# Side-chain changes in a minibinder against an SMI1/KNR4 family protein

The target is an SMI1/KNR4 family protein from Undibacterium, possibly a single domain of it.

Target sequence: MNRQQLMALHPHIVLPPPATPEQLQVLAATLAMELPADLVSLLSVADGVAIQDEEAFLFVTLLYASARIAEETQHFRLWWQREHPAAASIDPGQLLIIADDGAGNYFALHAQPEAASLIVRLDHESGEAELCEGLDIGAFIQEMAASLEE

Starting binder: SRLAARAEELGLSFQEYEFLASEAFRFYIAETRGRDAAREMFGRFEEPEKRRAAARFARELAEMIFEREPELREAPGGSMRQLYEVALEVERR

Folding the sequences together gives this model.
């Protein structure tokens, strides 16, 4: 997706400048992981995607900026270590927290070396994780934006 | 944006404004967010001066919503009411 396509998703889209290579390197280093190519491609178009409508009091982040991905992913890893030490089947070192829906769900990319990243919905209250079938990161952002136009 | 300009007047960065606005929106649409979530939100601001500024901004956002939807101010156990009350507590420190 390019900036024009992102701007067309909703009347009140806010796009920061593209993430710099240095910002992406800091993100990878902070999380001690190789970033998924699909995430790098999207952040290289815009360092986050948000909807901000002050009149309707609508403030939704469709994609976190790189710095917030780092913060939210580190918080998730610390929370996971405390609450789910080794009983869960999910490796938190393979997840990046990229968005939320404002209703108790966080959305993560599950990094995969030989496949497109998967979207995982994390229920904040239960700690359960569910794969979002058939969605890549671009389709996810489009669906999140479309759900808000109604 | 008027809200972004107001946050800047209070000493908040643009990123801090975006975080606070998005978190307040979560309280606005959520039925079950409570005081613990509000305290966690403000706890992300380590410096007391920044934390008080964040609380003041969040209180002002809640007041804007209450003017538009007065029933939310009076809702028993309502998420926006609890955010507002915690913001007042944090501001007073």

All structures here are predicted, and every verdict on binding is computed from their interfaces rather than measured.

## E18->Q and Y28->L

Problem: How does the starting binder respond to E18->Q and Y28->L in its second helix?

Solution: The pair is a predicted loss, so the starting design remains the incumbent. E18 only grazes target Q52, and Q18 merely brushes target V14, A50 and Q52. L28 rests on target F57, as the tyrosine does. These similar contacts do not explain the loss.

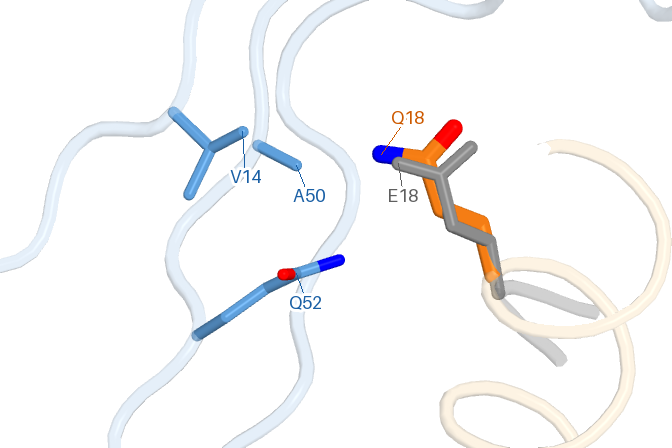
E18->Q near target V14, A50 and Q52, with the old side chain gray, the new one orange and target residues blue. These views use one predicted model apiece and draw its polar contacts as dashes; the text follows the consensus of the predictions, so the two can differ.

## F14->Y and E18->N

Problem: What follows from F14->Y and E18->N, a turn apart on helix 2?

Solution: This variant is expected to be a much stronger binder and becomes the incumbent. F14 has no lasting contact, whereas Y14 lies against target V14 and P16 and hydrogen-bonds to target Q52. N18 turns a glancing contact into hydrogen bonds with target Q52 and T61. Binder R68 also gains a bond to the backbone of target E54. The tyrosine hydroxyl and short amide seem well matched to this partly polar patch, though they share the credit.

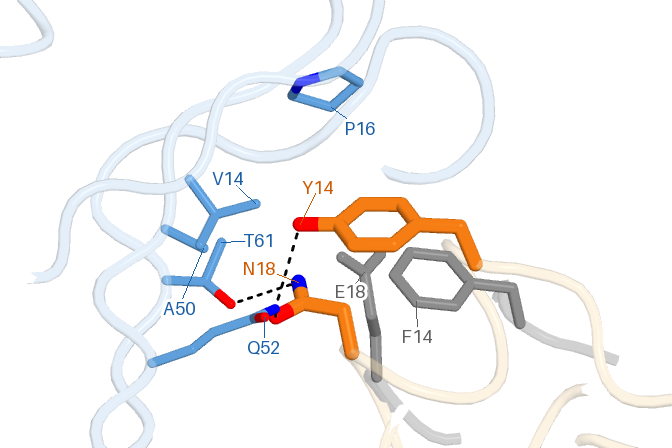
F14->Y and E18->N with target V14, P16, A50, Q52 and T61.

## F25->R

Problem: What does F25->R, further along helix 2, do?

Solution: It is expected to hurt and is dropped. F25 covers target F57, L58, F59 and V60, a hydrophobic stretch of strand. Arginine still leans on L58 and F59 and bonds to the F57 backbone, but gives up packing against F57 and V60. A flexible, charged chain probably covers this surface less well than a ring.

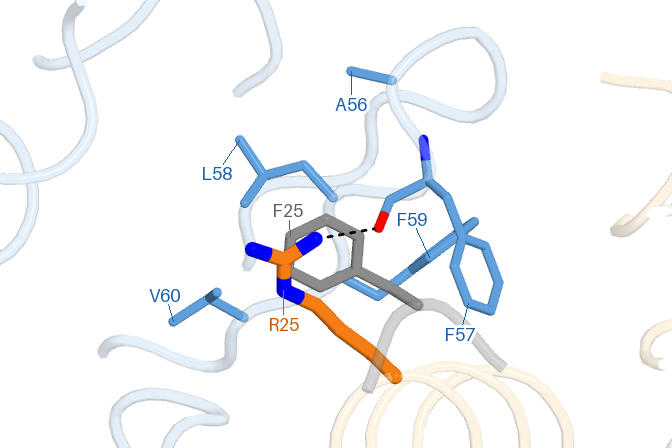
F25->R beside target F57, L58, F59 and V60.

## F25->Y

Problem: How does F25->Y compare with the incumbent?

Solution: Predicted binding is about the same, so F25 stays. Tyrosine covers the same target stretch, F57 to V60, and its hydroxyl finds no partner.

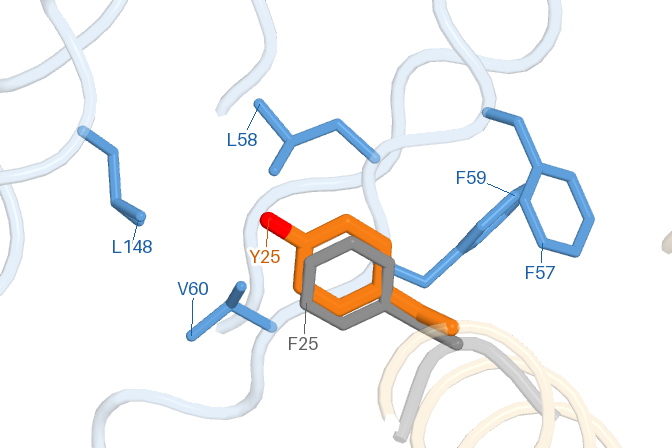
F25->Y with target F57 to V60 and L148.

## R26->K

Problem: What is the effect of R26->K in helix 2?

Solution: The change is a predicted gain and joins the incumbent. Both residues form a salt bridge with target D100 and touch target G102. Lysine loses arginine's bond to the D100 backbone and sits near the like-charged target R68, while binder R68 loses its bond to target E54. The contacts offer no clear reason for the gain.

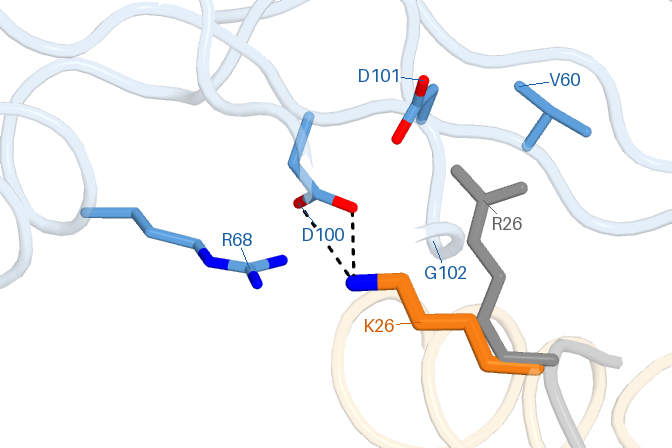
R26->K among target V60, R68, D100, D101 and G102.

## M64->V

Problem: What happens with M64->V in the binder's fourth helix?

Solution: The prediction is essentially unchanged, and M64 is kept. Methionine reaches target F57 and the shorter valine does not. Elsewhere, binder R44 gains a hydrogen bond to target H75, and binder R68 one to the target E54 backbone. The methionine contact looks dispensable, perhaps because other binder residues also surround F57.

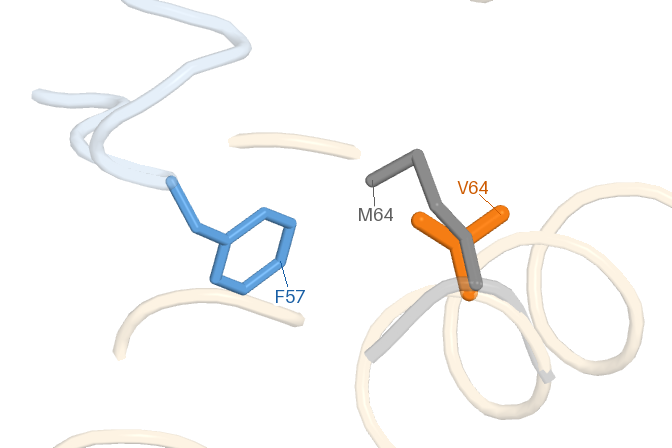
M64->V next to target F57.

## E16->Q and F25->H

Problem: How do E16->Q and F25->H fare together in helix 2?

Solution: They make little predicted difference, and neither is adopted. Binder position 16 has no stable contact either way. H25 packs against target F57, L58 and F59, losing V60 but bonding to the F59 backbone. Binder Y14 leaves target P16, and binder Q15 loses its bond to the target D47 backbone. A smaller, polar ring appears tolerable at 25.

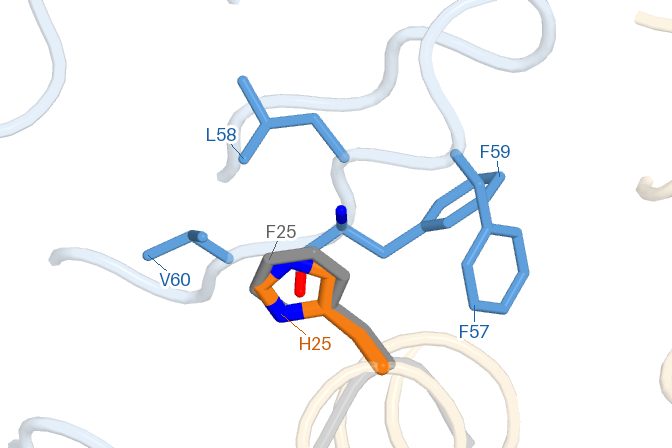
F25->H with target F57, L58, F59 and V60.

## Y14->P

Problem: What does Y14->P in helix 2 mean for binding?

Solution: The variant is a poorer predicted binder, so Y14 stays. Proline touches target P16 but loses tyrosine's packing on target V14 and its bond to target Q52. Binder Q15 and R68 also lose bonds to the target backbone at D47 and E55, respectively. Proline's short reach and lack of a hydroxyl are plausible causes.

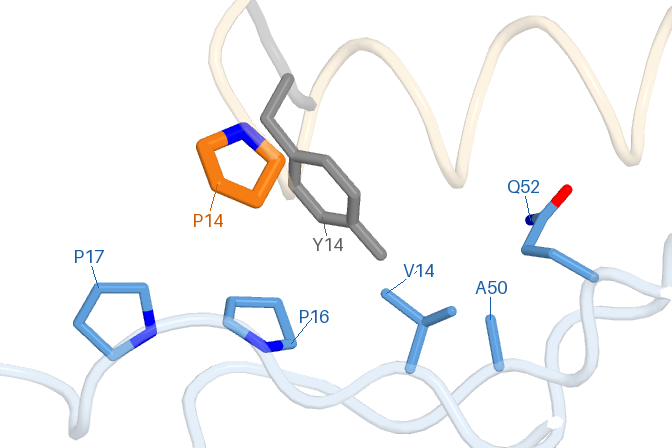
Y14->P near target V14, P16, P17, A50 and Q52.

## R44->K and R68->N

Problem: What comes of the binder changes R44->K in helix 3 and R68->N in helix 4?

Solution: Together they are expected to hurt, and both arginines are retained. R44 forms salt bridges with target E71 and E72 and lies against target H75, while lysine keeps only the E71 bridge. N68 loses the bond to the target E55 backbone and finds no replacement. Arginine's reach and broad charged tip may matter at either site.

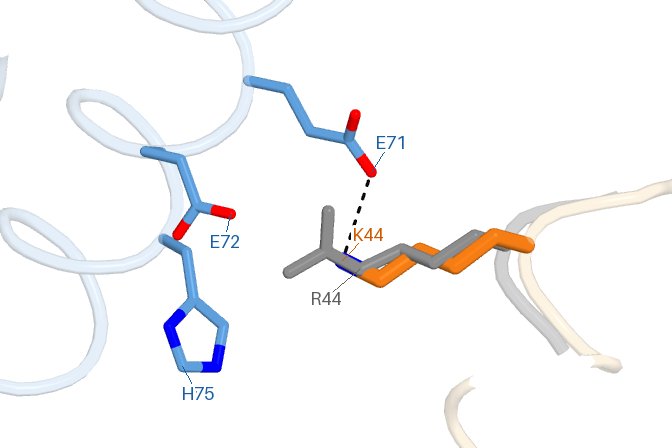
R44->K facing target E71, E72 and H75.

## K26->L

Problem: How does the helix 2 change K26->L turn out?

Solution: It brings a large predicted loss and is rejected. Leucine gives up lysine's contacts with target D100 and G102 and settles against target Y106 as the binder shifts position. Salt bridges from binder E23 to target R68 and from binder R44 to target E71 also vanish. A hydrophobic side chain seems ill suited to this charged area.

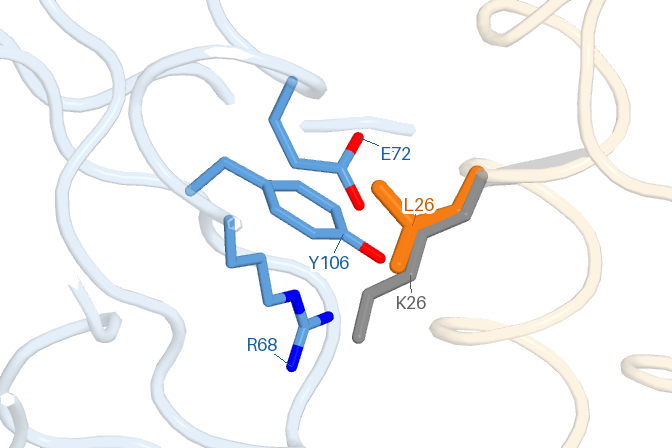
K26->L with target R68, E72 and Y106, the old binder overlaid on the new pose.

## K26->N and Y28->L

Problem: Where do K26->N and Y28->L leave the design?

Solution: Predicted binding holds roughly level, and the incumbent stands. N26 still touches target G102, losing both the salt bridge to target D100 and the proximity to positive target R68. L28 keeps the contact with target F57. The salt bridge thus appears optional, and leucine's trouble at 26 may lie more in being nonpolar than in being uncharged.

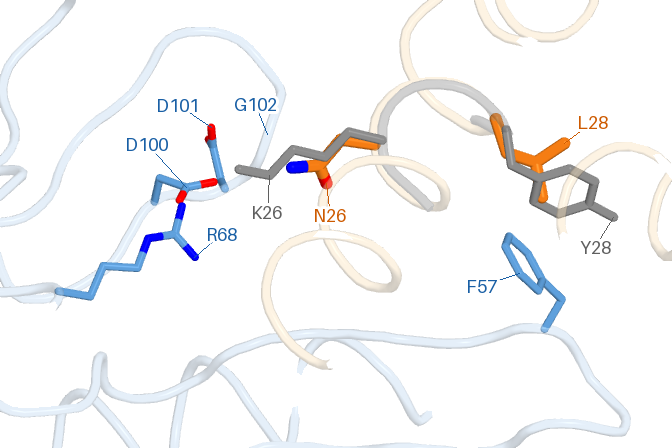
K26->N and Y28->L with target F57, R68, D100, D101 and G102.

## R33->Y

Problem: What does R33->Y, in the loop after helix 2, do?

Solution: The change is neutral in the prediction and is not kept. Arginine only skims target G102, whereas tyrosine hydrogen-bonds to its backbone. A bond at the interface's edge may simply replace one to water.

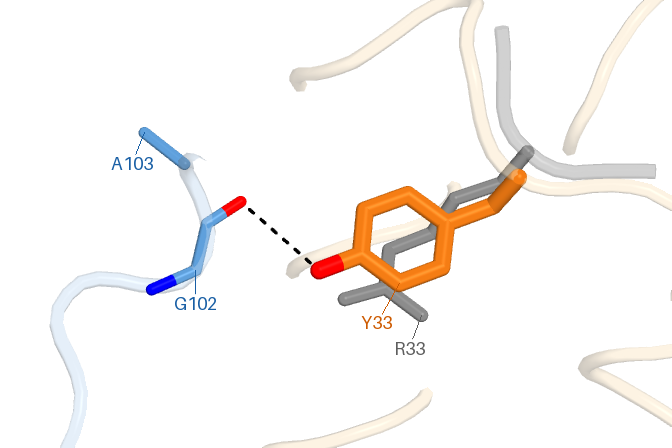
R33->Y near target G102 and A103.

## F19->Y

Problem: How does F19->Y on helix 2 compare?

Solution: It is an equivalent predicted binder, so F19 remains. Either ring lies against target R68, and the hydroxyl adds no bond. Binder R44 is no longer close to that target arginine, without evident benefit.

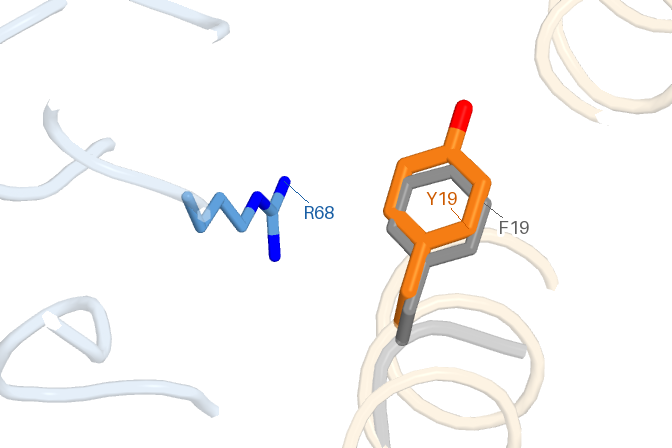
F19->Y against target R68.

## Y17->K

Problem: What results from Y17->K in helix 2?

Solution: The variant is expected to be a much weaker binder and is set aside. Y17 packs against target Q52, while lysine hydrogen-bonds to it. Binder Y14 loses its own bond to Q52, and binder R2 and Q15 lose bonds to target E54 and D47, respectively. New contacts from binder S22 to target T61 and binder L61 to target F59 do not compensate. The ring may support the surrounding bond network.

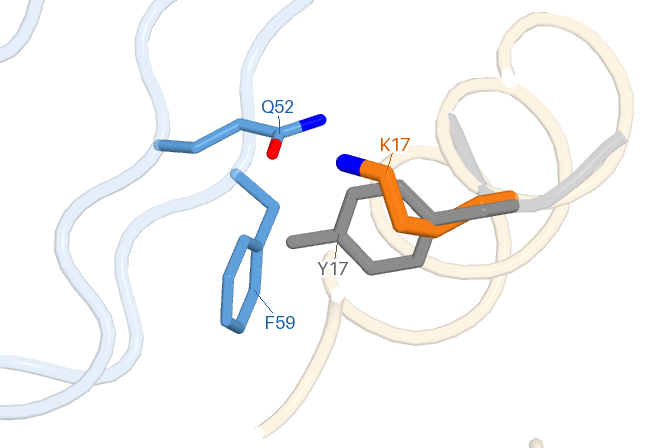
Y17->K beside target Q52 and F59.

## N18->E and F25->Y

Problem: What do N18->E and F25->Y do in combination?

Solution: The predicted result is a tie, leaving the incumbent in place. E18 loses the bond to target Q52, keeps one to target T61, and packs against T61 and target A50. Y25 preserves the packing of F25. Since F25->Y alone is neutral, glutamate seems acceptable at 18, hinting that Y14 supplies much of the earlier gain.

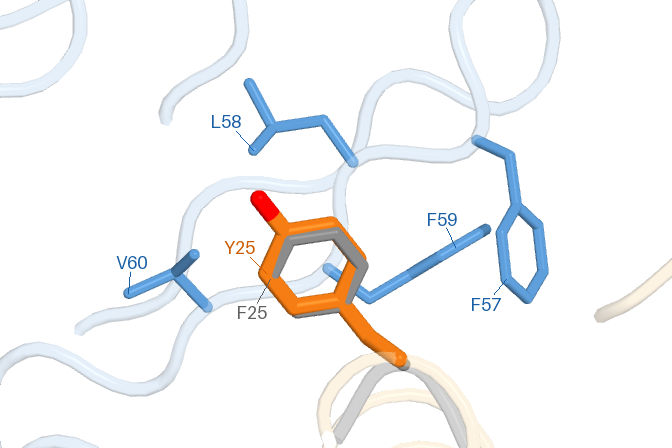
F25->Y over target F57, L58, F59 and V60.

## Y14->F and Y28->F

Problem: What is the effect of Y14->F and Y28->F, each removing a hydroxyl?

Solution: This is a poorer predicted binder, and both tyrosines stay. F14 still lies on target V14 and P16 but cannot hydrogen-bond to target Q52. F28 keeps its contact with target F57. Binder Y17 and S22 gain bonds to target Q52 and T61, respectively. The missing hydroxyl at 14 is the likelier cause, though it is not isolated.

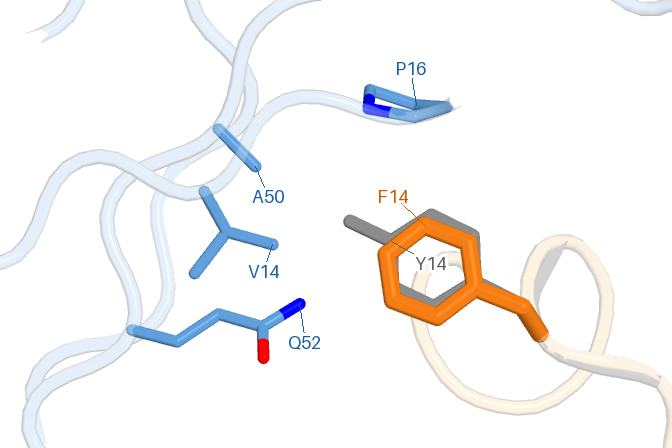
Y14->F with target V14, P16, A50 and Q52.

## F25->L and K26->R

Problem: How do the neighboring changes F25->L and K26->R fare?

Solution: The predicted loss is large, and neither is carried forward. L25 touches target F57 and F59 but loses L58 and V60. R26, like lysine, bridges to target D100 and touches target G102. Restoring arginine undoes an earlier predicted gain, and leucine's reduced coverage probably adds to the cost.

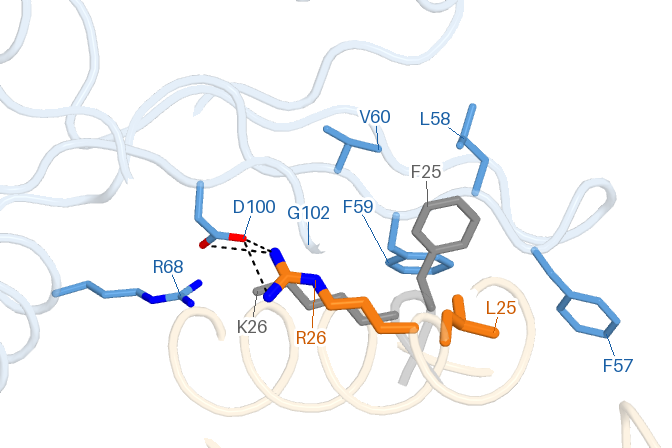
F25->L and K26->R with target F57 to V60, R68, D100 and G102.

## A24->N and K26->R

Problem: What follows from A24->N and K26->R in helix 2?

Solution: The variant is expected to be a weaker binder, so the incumbent holds. A24 grazes target F57, while N24 makes no steady contact. R26 keeps the bridge to target D100 and adds bonds to the backbone of target D100 and D101. However, binder E23 and R44 lose their salt bridges to target R68 and E71, respectively. This fits a preference for lysine at 26, although N24 may contribute.

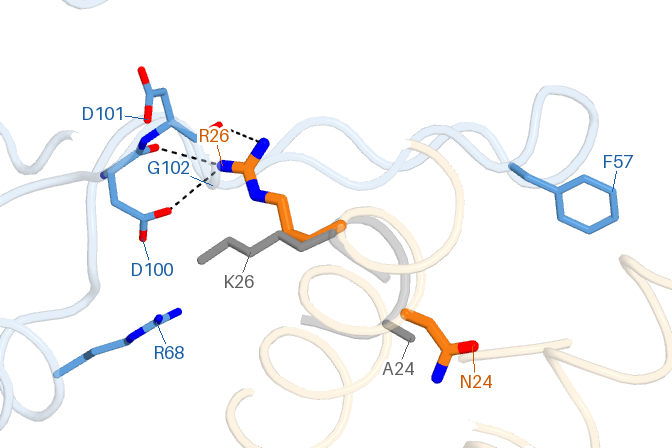
K26->R and A24->N with target F57, R68, D100, D101 and G102.

## The resulting design

The best design overall carries F14->Y, E18->N and R26->K. It is a far better predicted binder than the start, and its interface is modelled with confidence.

Final binder: SRLAARAEELGLSYQEYNFLASEAFKFYIAETRGRDAAREMFGRFEEPEKRRAAARFARELAEMIFEREPELREAPGGSMRQLYEVALEVERR

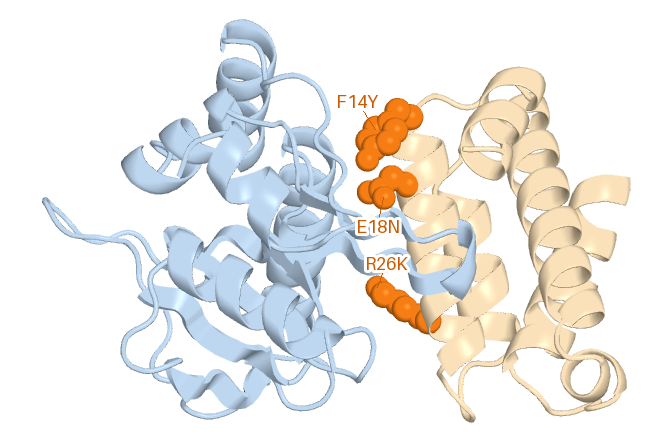
The whole final complex, with the target pale blue, the binder pale orange and side chains that differ from the start as orange spheres.

## What this target wants from a binder

The predictions favor an interface built on helix 2. Around target V14, P16 and Q52, they favor tyrosine at binder position 14, offering both a ring and a hydroxyl, and another tyrosine at 17. Binder position 18 suits a hydrogen-bonding partner for target T61, either asparagine or glutamate.

Over target F57 to V60, binder position 25 does best with an aromatic ring: phenylalanine, tyrosine or apparently histidine. Near target D100 and G102, position 26 favors lysine over arginine, with asparagine seemingly tolerated. Arginines at binder 44 and 68 are worth keeping, facing target E71 and E72 and the target E55 backbone, respectively, though they are tested only together. The binder's first residues also hold target E54 but are never varied.

The predictions argue against proline at binder position 14, lysine at 17, arginine and probably leucine at 25, and leucine at 26. An added hydrogen bond does not by itself promise a predicted gain, especially when it comes at the expense of aromatic packing.